# A minibinder against a rosid DUF4219 domain-containing protein

The target was a DUF4219 domain-containing protein from rosids, possibly a single domain of it.

Target sequence: MANTIQPSSIPIPIFNGKNYDFWSTKMKIYFTFQDLWDMIEERFSTPEDTSSLTSAQKKELKENKQKNSKTLFILQQVVIDTIFLRIMGATTTKEAWTTVQEDFKGSEKVRAVK

Starting binder sequence: DREKKDLIDALKKLIRSFKKFRKNPGSMSAASDFSIDLDDVTDAFEAPPDKTDDAEDALFDVFIWAFKYAKTKDESDFKAFLKYAAKFLDELD

Here is the predicted structure of the unmutated complex.
Amino acid sequence: MANTIQPSSIPIPIFNGKNYDFWSTKMKIYFTFQDLWDMIEERFSTPEDTSSLTSAQKKELKENKQKNSKTLFILQQVVIDTIFLRIMGATTTKEAWTTVQEDFKGSEKVRAVK
Amino acid sequence: DREKKDLIDALKKLIRSFKKFRKNPGSMSAASDFSIDLDDVTDAFEAPPDKTDDAEDALFDVFIWAFKYAKTKDESDFKAFLKYAAKFLDELD
Repeated sequence: MANTIQPSSIPIPIFNGKNYDFWSTKMKIYFTFQDLWDMIEERFSTPEDTSSLTSAQKKELKENKQKNSKTLFILQQVVIDTIFLRIMGATTTKEAWTTVQEDFKGSEKVRAVK
Repeated sequence: DREKKDLIDALKKLIRSFKKFRKNPGSMSAASDFSIDLDDVTDAFEAPPDKTDDAEDALFDVFIWAFKYAKTKDESDFKAFLKYAAKFLDELD
């Protein structure tokens, strides 16, 4: 349902393992425009016990969970199936992003110092 | 030649759409236009067969500074984006 409805609205080419540096920078820009990049830069964790949180803290937690789910969904839509299989078990976008980065960053080119 | 002209035209479009984003950072259409223009620049850069590593590195720096400005909204980062765009054009000569 959800992943087949949205792919044409994402203006980033699907990552196929080539040109990681350019693809990842385009993704960083896209996530920044959508106010989603903090889901990757910052540690996001869900406490096991929410009973001690204030109402404001519970609202913020809910908003961060929704933001992480949106960001993770977008990332899953912009990779080919074999890369999706590598990240399908990730529960945070940071985990998924780190997996792709570790697998592909530097795989094609080491840029010369100028 | 035609491929170099197409690339320069794509880069000018990118700079124009980024200037529109700079004037109105909340504009979804400006953000979407800029994302499309990024793809158009990479497509135009990939079209010729004999691309140098120096030109590719220079283009990557343009994209990095676009990201930094998008994140910080600091005018010094926008100036850096323009500086690196000019440096990229010099690498095409």

All structures and outcomes described here were computed predictions about the interface, and none was measured.

## Around the target's Phe33 and Phe22

The first step made two swaps in the binder, p.Phe21Arg in helix 1 and p.Ala31Ser in helix 2. Both old residues rested against the target's Phe33. Predicted binding was severely impaired, and the starting design was kept. The variant had no reliable placement on the target. Polar side chains probably made poorer partners for an aromatic ring, though either swap could have been responsible.

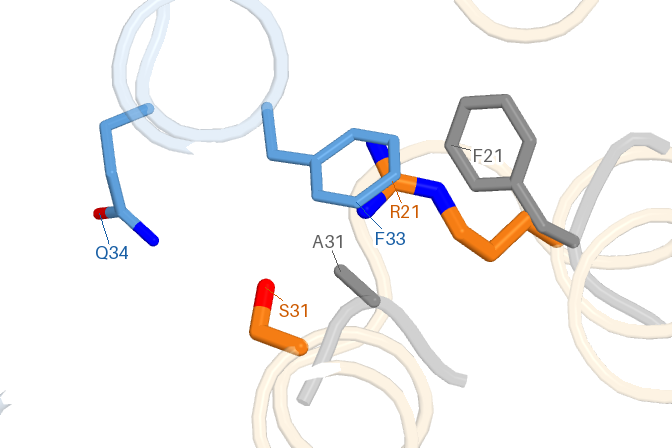
The p.Phe21Arg and p.Ala31Ser swaps are overlaid on the earlier pose near target Phe33 and Gln34, with old side chains gray, new ones orange and target residues blue. These views use one predicted model apiece and draw its polar contacts as dashes; the text counts only contacts that most of the models share.

Step 2 paired p.Ala31Leu, beside target Phe33, with p.Asp57Glu in helix 3, where the aspartate formed salt bridges with target Lys109 and Arg111. Modelled affinity moved sharply downward. No dependable complex emerged to show why. Each swap preserved chemical character while adding length, so a problem of fit was plausible.

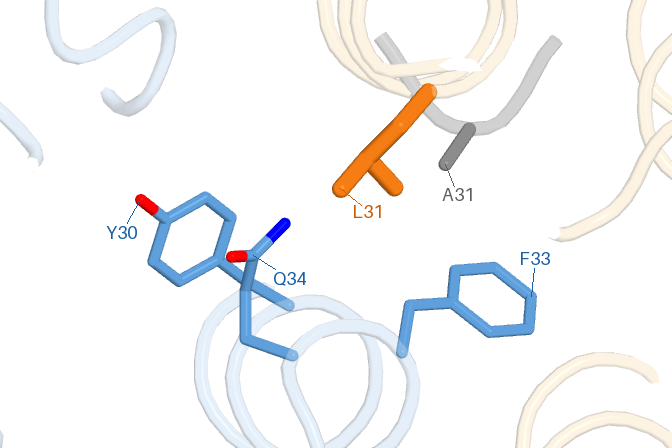
The p.Ala31Leu swap is shown with target Tyr30, Phe33 and Gln34.

Step 3 combined p.Thr42Glu, p.Phe60Trp and p.Ala66Gly. Binder Thr42 hydrogen-bonded to target Lys26, Phe60 lay against target Asp21, Phe22 and Arg111, and Ala66 grazed target Ile29. The predicted association seemed to deteriorate greatly, leaving no trustworthy pose. A lost hydrogen bond, an oversized ring or a helix loosened by glycine could each have contributed.

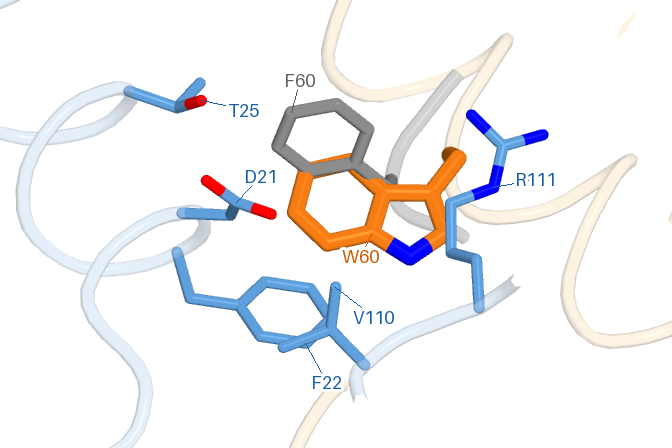
The p.Phe60Trp swap is shown among target Asp21, Phe22, Thr25 and Arg111.

Step 4 introduced p.Phe21Met and p.Ala70Arg. Both old residues touched target Phe33, and the alanine also met target Thr32. Computed binding was badly impaired, and the binder's position became uncertain. Arginine may have been hard to accommodate in a largely nonpolar spot, but its effect could not be separated from that of methionine.

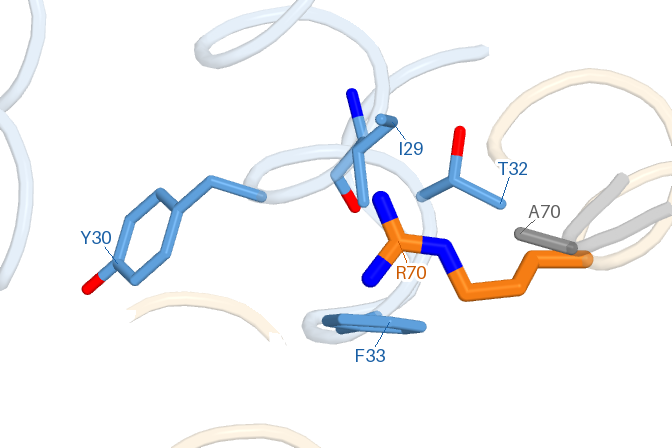
The p.Ala70Arg swap is overlaid on the earlier pose beside target Ile29, Thr32 and Phe33.

Step 5 made p.Arg2Gln, p.Asp53Glu and p.Phe60Gln. Binder Arg2 had no lasting contact with the target, Asp53 brushed target Lys109, and Phe60 sat against target Asp21, Phe22 and Arg111. Expected affinity moved far downward, so the starting sequence remained the best design so far. No convincing pose was found. One likely cost was trading a broad hydrophobic ring for a polar amide.

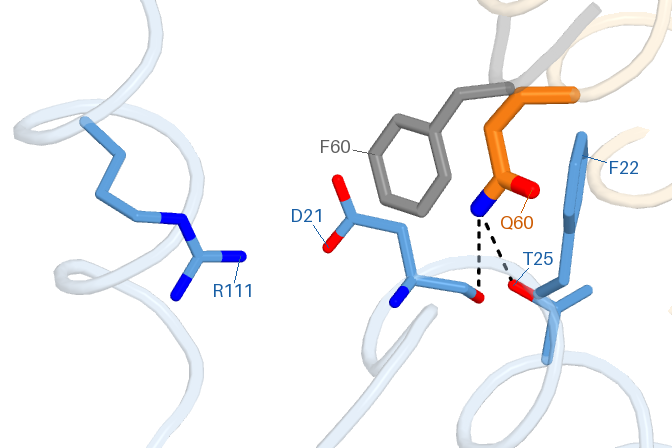
The p.Phe60Gln swap is shown with target Asp21, Phe22, Thr25 and Arg111.

## Along the target helix from Thr25 to Phe33

Step 6 combined p.Phe21Val, p.Asp39Gln and p.Ile64Gln. Binder Phe21 touched target Phe33, Asp39 met target Pro13 and formed a salt bridge with target Lys26, and Ile64 only skimmed target Thr25. The modelled association seemed to improve, and all three swaps were carried forward.

Binder Val21 still reached target Phe33, Gln39 stayed against the proline and hydrogen-bonded to the lysine, and Gln64 gained a hydrogen bond to target Thr25. Binder Thr42 stopped packing against target Lys26. Giving the target's threonine a polar partner may have helped, although no variant isolated that change.

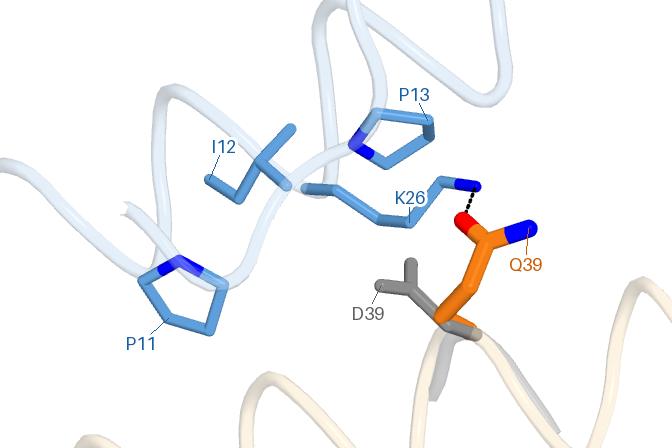
The p.Asp39Gln swap is shown with target Pro11, Ile12, Pro13 and Lys26.

Step 7 made p.Phe18His, p.Phe34Trp and p.Phe63Lys. Binder Phe18 grazed target Phe33, Phe34 covered target Ile29 and Phe33, and Phe63 lay on target Phe22 and Lys26. Predicted binding was greatly impaired, with no reliable arrangement of the two chains. Replacing a ring with a positive charge beside the target's lysine looked unfavorable, but the other swaps could also have disturbed packing.

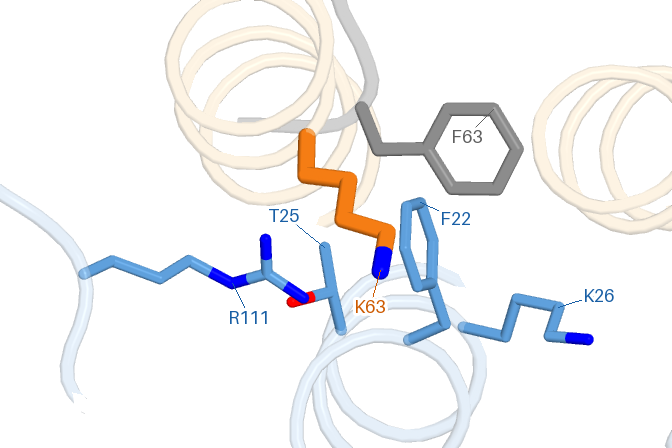
The p.Phe63Lys swap is overlaid on the earlier pose near target Phe22, Thr25, Lys26 and Arg111.

## The target's Pro11 loop and its neighbors

Step 8 paired p.Phe34Tyr with p.Ile36Thr. The phenylalanine sat against target Ile29 and Phe33, while the isoleucine lightly touched target Pro11. Computed affinity moved steeply downward. Both new residues kept those same contacts, which therefore did not explain the result. Each swap added a hydroxyl group, and these may have been costly to shield from water.

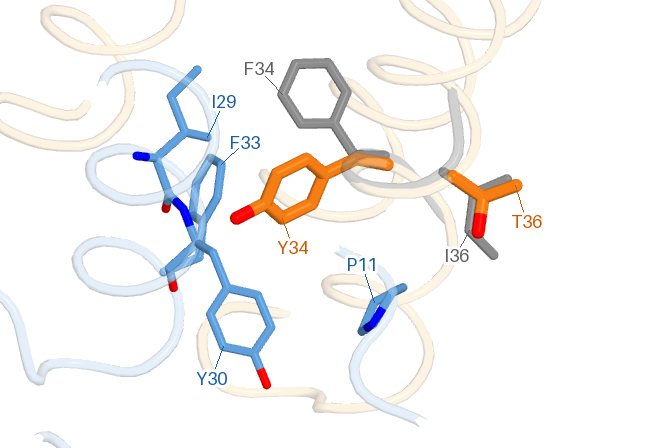
The p.Phe34Tyr and p.Ile36Thr swaps are shown with target Pro11, Ile29, Tyr30 and Phe33.

Step 9 combined p.Ile36Phe with the reversion p.Gln39Asp. Binder Ile36 skimmed target Pro11, and Gln39 touched target Pro13 and hydrogen-bonded to target Lys26. The predicted association seemed to improve, making this the best design so far.

Binder Phe36 lay against target Ile12 and Pro13, and Asp39 recovered its salt bridge. New hydrogen bonds involving backbone atoms linked binder Ser27 to target Gln34 and binder Ser32 to target Pro11. Binder Ala31 shifted from target Phe33 to Tyr30, while binder Ser35 and Leu38 lost their packing on target Pro11 and Ile29, respectively. Better coverage of the loop, the restored charge pair or both could explain the gain.

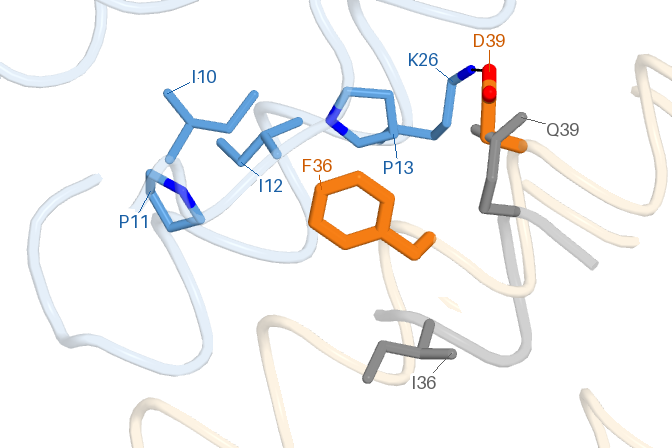
The p.Ile36Phe and p.Gln39Asp swaps are shown with target Pro11, Ile12, Pro13 and Lys26.

Step 10 made p.Met28Gln, p.Phe36His and p.Ala66Asp. Binder Met28 brushed target Tyr30 and Gln34, Phe36 covered target Ile12 and Pro13, and Ala66 just reached target Ile29. Modelled binding was severely impaired, and no credible pose remained. All three swaps put polar groups near hydrophobic target residues, which probably worked against burying those surfaces.

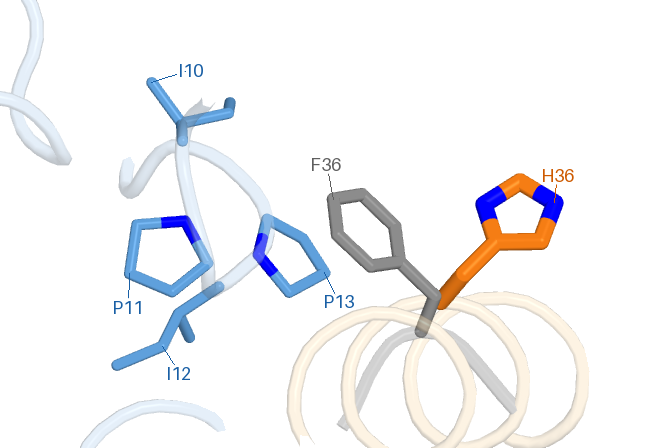
The p.Phe36His swap is overlaid on the earlier pose beside target Ile10, Pro11, Ile12 and Pro13.

## The face of binder helix 3

Step 11 introduced p.Asp57Leu, p.Leu59Val and p.Phe60Met. Binder Asp57 paired with target Lys109 and Arg111, Leu59 touched target Phe22, and Phe60 met target Asp21, Phe22 and Arg111. Expected affinity moved far downward.

Binder Leu57 had no steady partner and Met60 no longer packed against the arginine, though Val59 kept its contact. Helix 2 lost the hydrogen bonds gained in step 9 and returned to several earlier contacts. Losing the salt bridges was a plausible cause, but it was not tested alone.

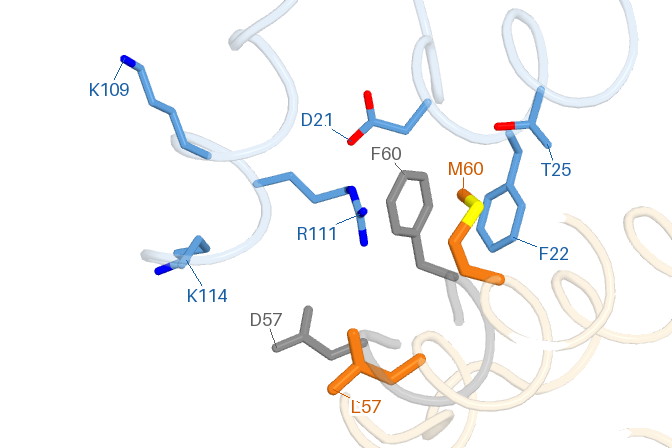
The p.Phe60Met and p.Asp57Leu swaps are shown with target Asp21, Phe22, Lys109 and Arg111.

Step 12 combined p.Leu38Arg, p.Phe67Lys and p.Lys73Leu. Binder Leu38 touched target Lys26, Phe67 nestled among target Lys28, Ile29 and Trp37, and Lys73, in a loop, rested on target Phe33. The computed association seemed to deteriorate drastically, and the binder could not be placed with confidence. The likeliest reason was that positive charges had replaced hydrophobic groups next to target lysines.

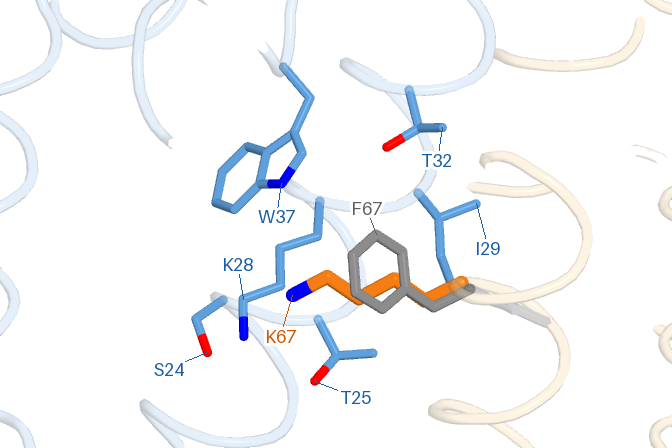
The p.Phe67Lys swap is overlaid on the earlier pose among target Lys28, Ile29, Thr32 and Trp37.

Step 13 made p.Ala31Lys, p.Trp65Tyr and p.Ala70Val. Binder Ala31 touched target Tyr30, Trp65 had no persistent target contact, and Ala70 met target Thr32 and Phe33. Predicted binding was improved, and all three swaps were kept.

Binder Lys31 lay against target Ile10 and Phe33, Tyr65 grazed target Lys114, and Val70 added target Ile29 to the alanine's contacts. Binder Met28 and Ser32 now met target Ile10, and binder Ser35 regained target Pro11, although the hydrogen bonds from step 9 disappeared. Valine's methyl groups and lysine's long hydrocarbon stem may together have extended the nonpolar packing. Lysine's fit also suggested that size at position 31 was not the whole explanation for step 2.

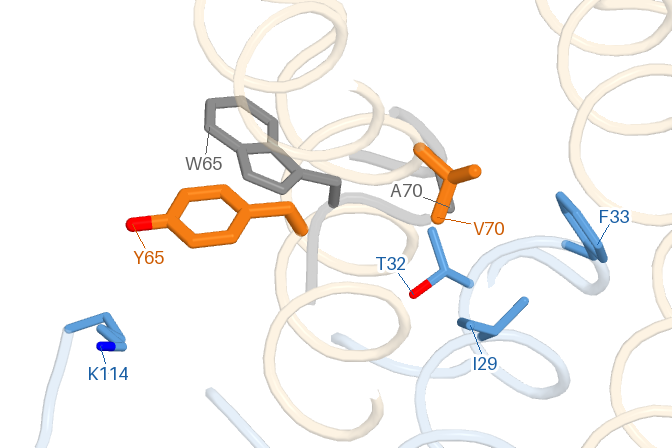
The p.Ala70Val and p.Trp65Tyr swaps are shown with target Ile29, Thr32, Phe33 and Lys114.

## The target loops flanking the site

Step 14 paired p.Ser32Leu with p.Asp57Glu. Binder Ser32 hydrogen-bonded to the backbone of target Ser9 and touched target Ile10, while Asp57 bridged to target Lys109 and Arg111. Modelled affinity moved downward, and neither swap was kept.

Binder Leu32 met target Pro11 instead, and Glu57 found no steady partner. Binder Met28 and Lys31 lost target Ile10, and binder Asp53 lost a backbone hydrogen bond to target Lys109. As in step 2, retaining the charge at position 57 may not have been enough, though both variants carried another swap.

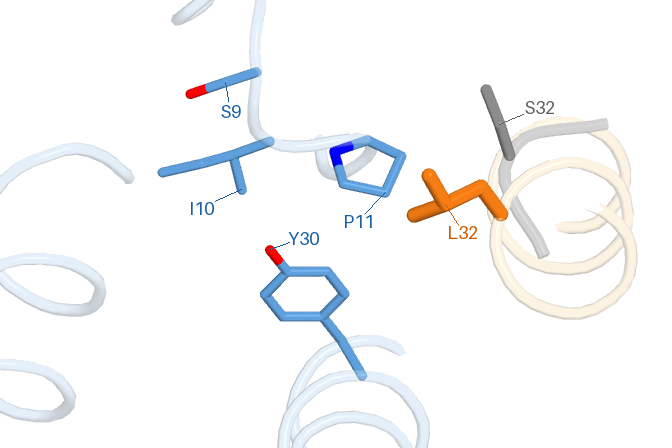
The p.Ser32Leu swap is shown with target Ser9, Ile10, Pro11 and Tyr30.

Step 15 introduced p.Asp1Ser, p.Ser35Met and p.Phe60Leu. Binder Asp1 made no stable target contact, Ser35 touched target Pro11, and Phe60 lay against target Asp21, Phe22 and Arg111. The predicted association seemed to hold, and the best design so far was unchanged.

Binder Ser1 remained without a partner, but Met35 spread across target Ile10, Pro11, Lys26, Ile29, Tyr30 and Phe33. Binder Leu60 lacked the arginine contact, and binder Asp53 shifted from target Lys109 toward Arg111. A gain at position 35 may have offset a loss at 60, or both may have mattered little.

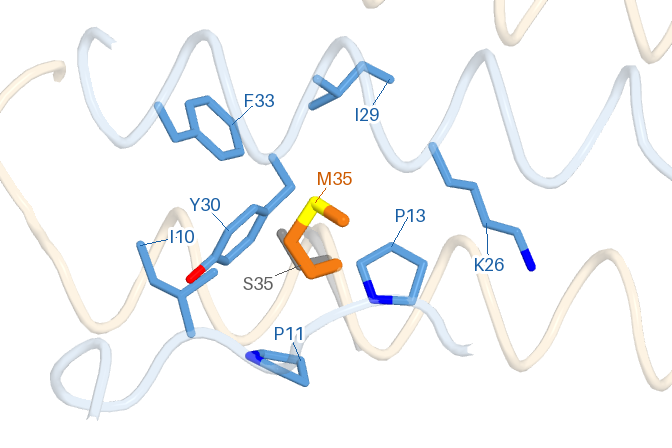
The p.Ser35Met swap is shown among target Ile10, Pro11, Lys26, Ile29, Tyr30 and Phe33.

Step 16 repeated p.Ser35Met and p.Phe60Leu from the same starting contacts and added p.Asp61Asn, where the aspartate formed a salt bridge with target Lys114. Computed binding was roughly preserved, and the swaps were not adopted.

Binder Met35 reached target Ile10, Ile29, Tyr30 and Phe33, Leu60 kept target Asp21 and Phe22, and Asn61 had no lasting partner. Binder Lys31 and Ser32 lost target Ile10, and binder Leu38 lost target Ile29, so methionine may partly have displaced its neighbors. The salt bridge at position 61 appeared dispensable in this setting.

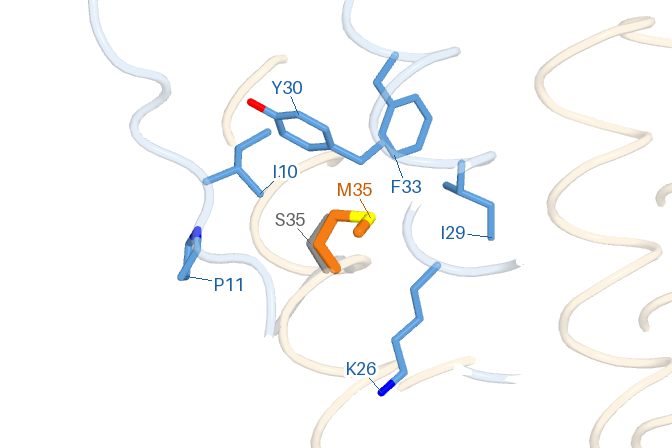
The p.Ser35Met swap is shown with target Ile10, Ile29, Tyr30 and Phe33.

## The interface as a whole

The best design overall came from step 13 and was predicted, with a confidently modelled interface, to bind far better than the start. It carried p.Phe21Val, p.Ala31Lys, p.Ile36Phe, p.Ile64Gln, p.Trp65Tyr and p.Ala70Val.

Final binder sequence: DREKKDLIDALKKLIRSFKKVRKNPGSMSAKSDFSFDLDDVTDAFEAPPDKTDDAEDALFDVFQYAFKYVKTKDESDFKAFLKYAAKFLDELD

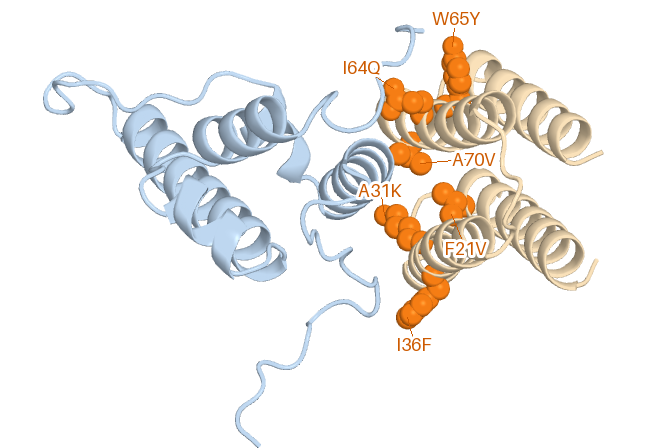
The final complex is shown with the target pale blue, the binder pale orange and the side chains that differ from the start as orange spheres.

Because swaps always came in groups, the preferences at single positions remained inferences. The predictions favored a hydrophobic center, with binder Leu59, Phe60 and Phe63 around target Phe22, and binder Val21, Phe34, Leu38, Phe67 and Val70 over the patch formed by target Ile29 and Phe33. At the target's Ile10 and Pro11 loop, they favored packing from binder Met28, Lys31 and an aromatic Phe36, along with a small hydrogen-bonding Ser32.

Around that center, they favored matched polar partners: binder Asp39 and Thr42 for target Lys26, binder Gln64 for target Thr25, and binder Lys71 for target Glu41. Binder Asp53, Glu56 and Asp57 supplied the acids facing target Lys109 and Arg111.

The predictions disfavored variants that put charged or polar groups in place of the binder's phenylalanines at 34, 36, 60, 63 or 67, placed arginine at 21, 38 or 70, enlarged Phe34 or Phe60 to tryptophan, or replaced Asp57, even with glutamate.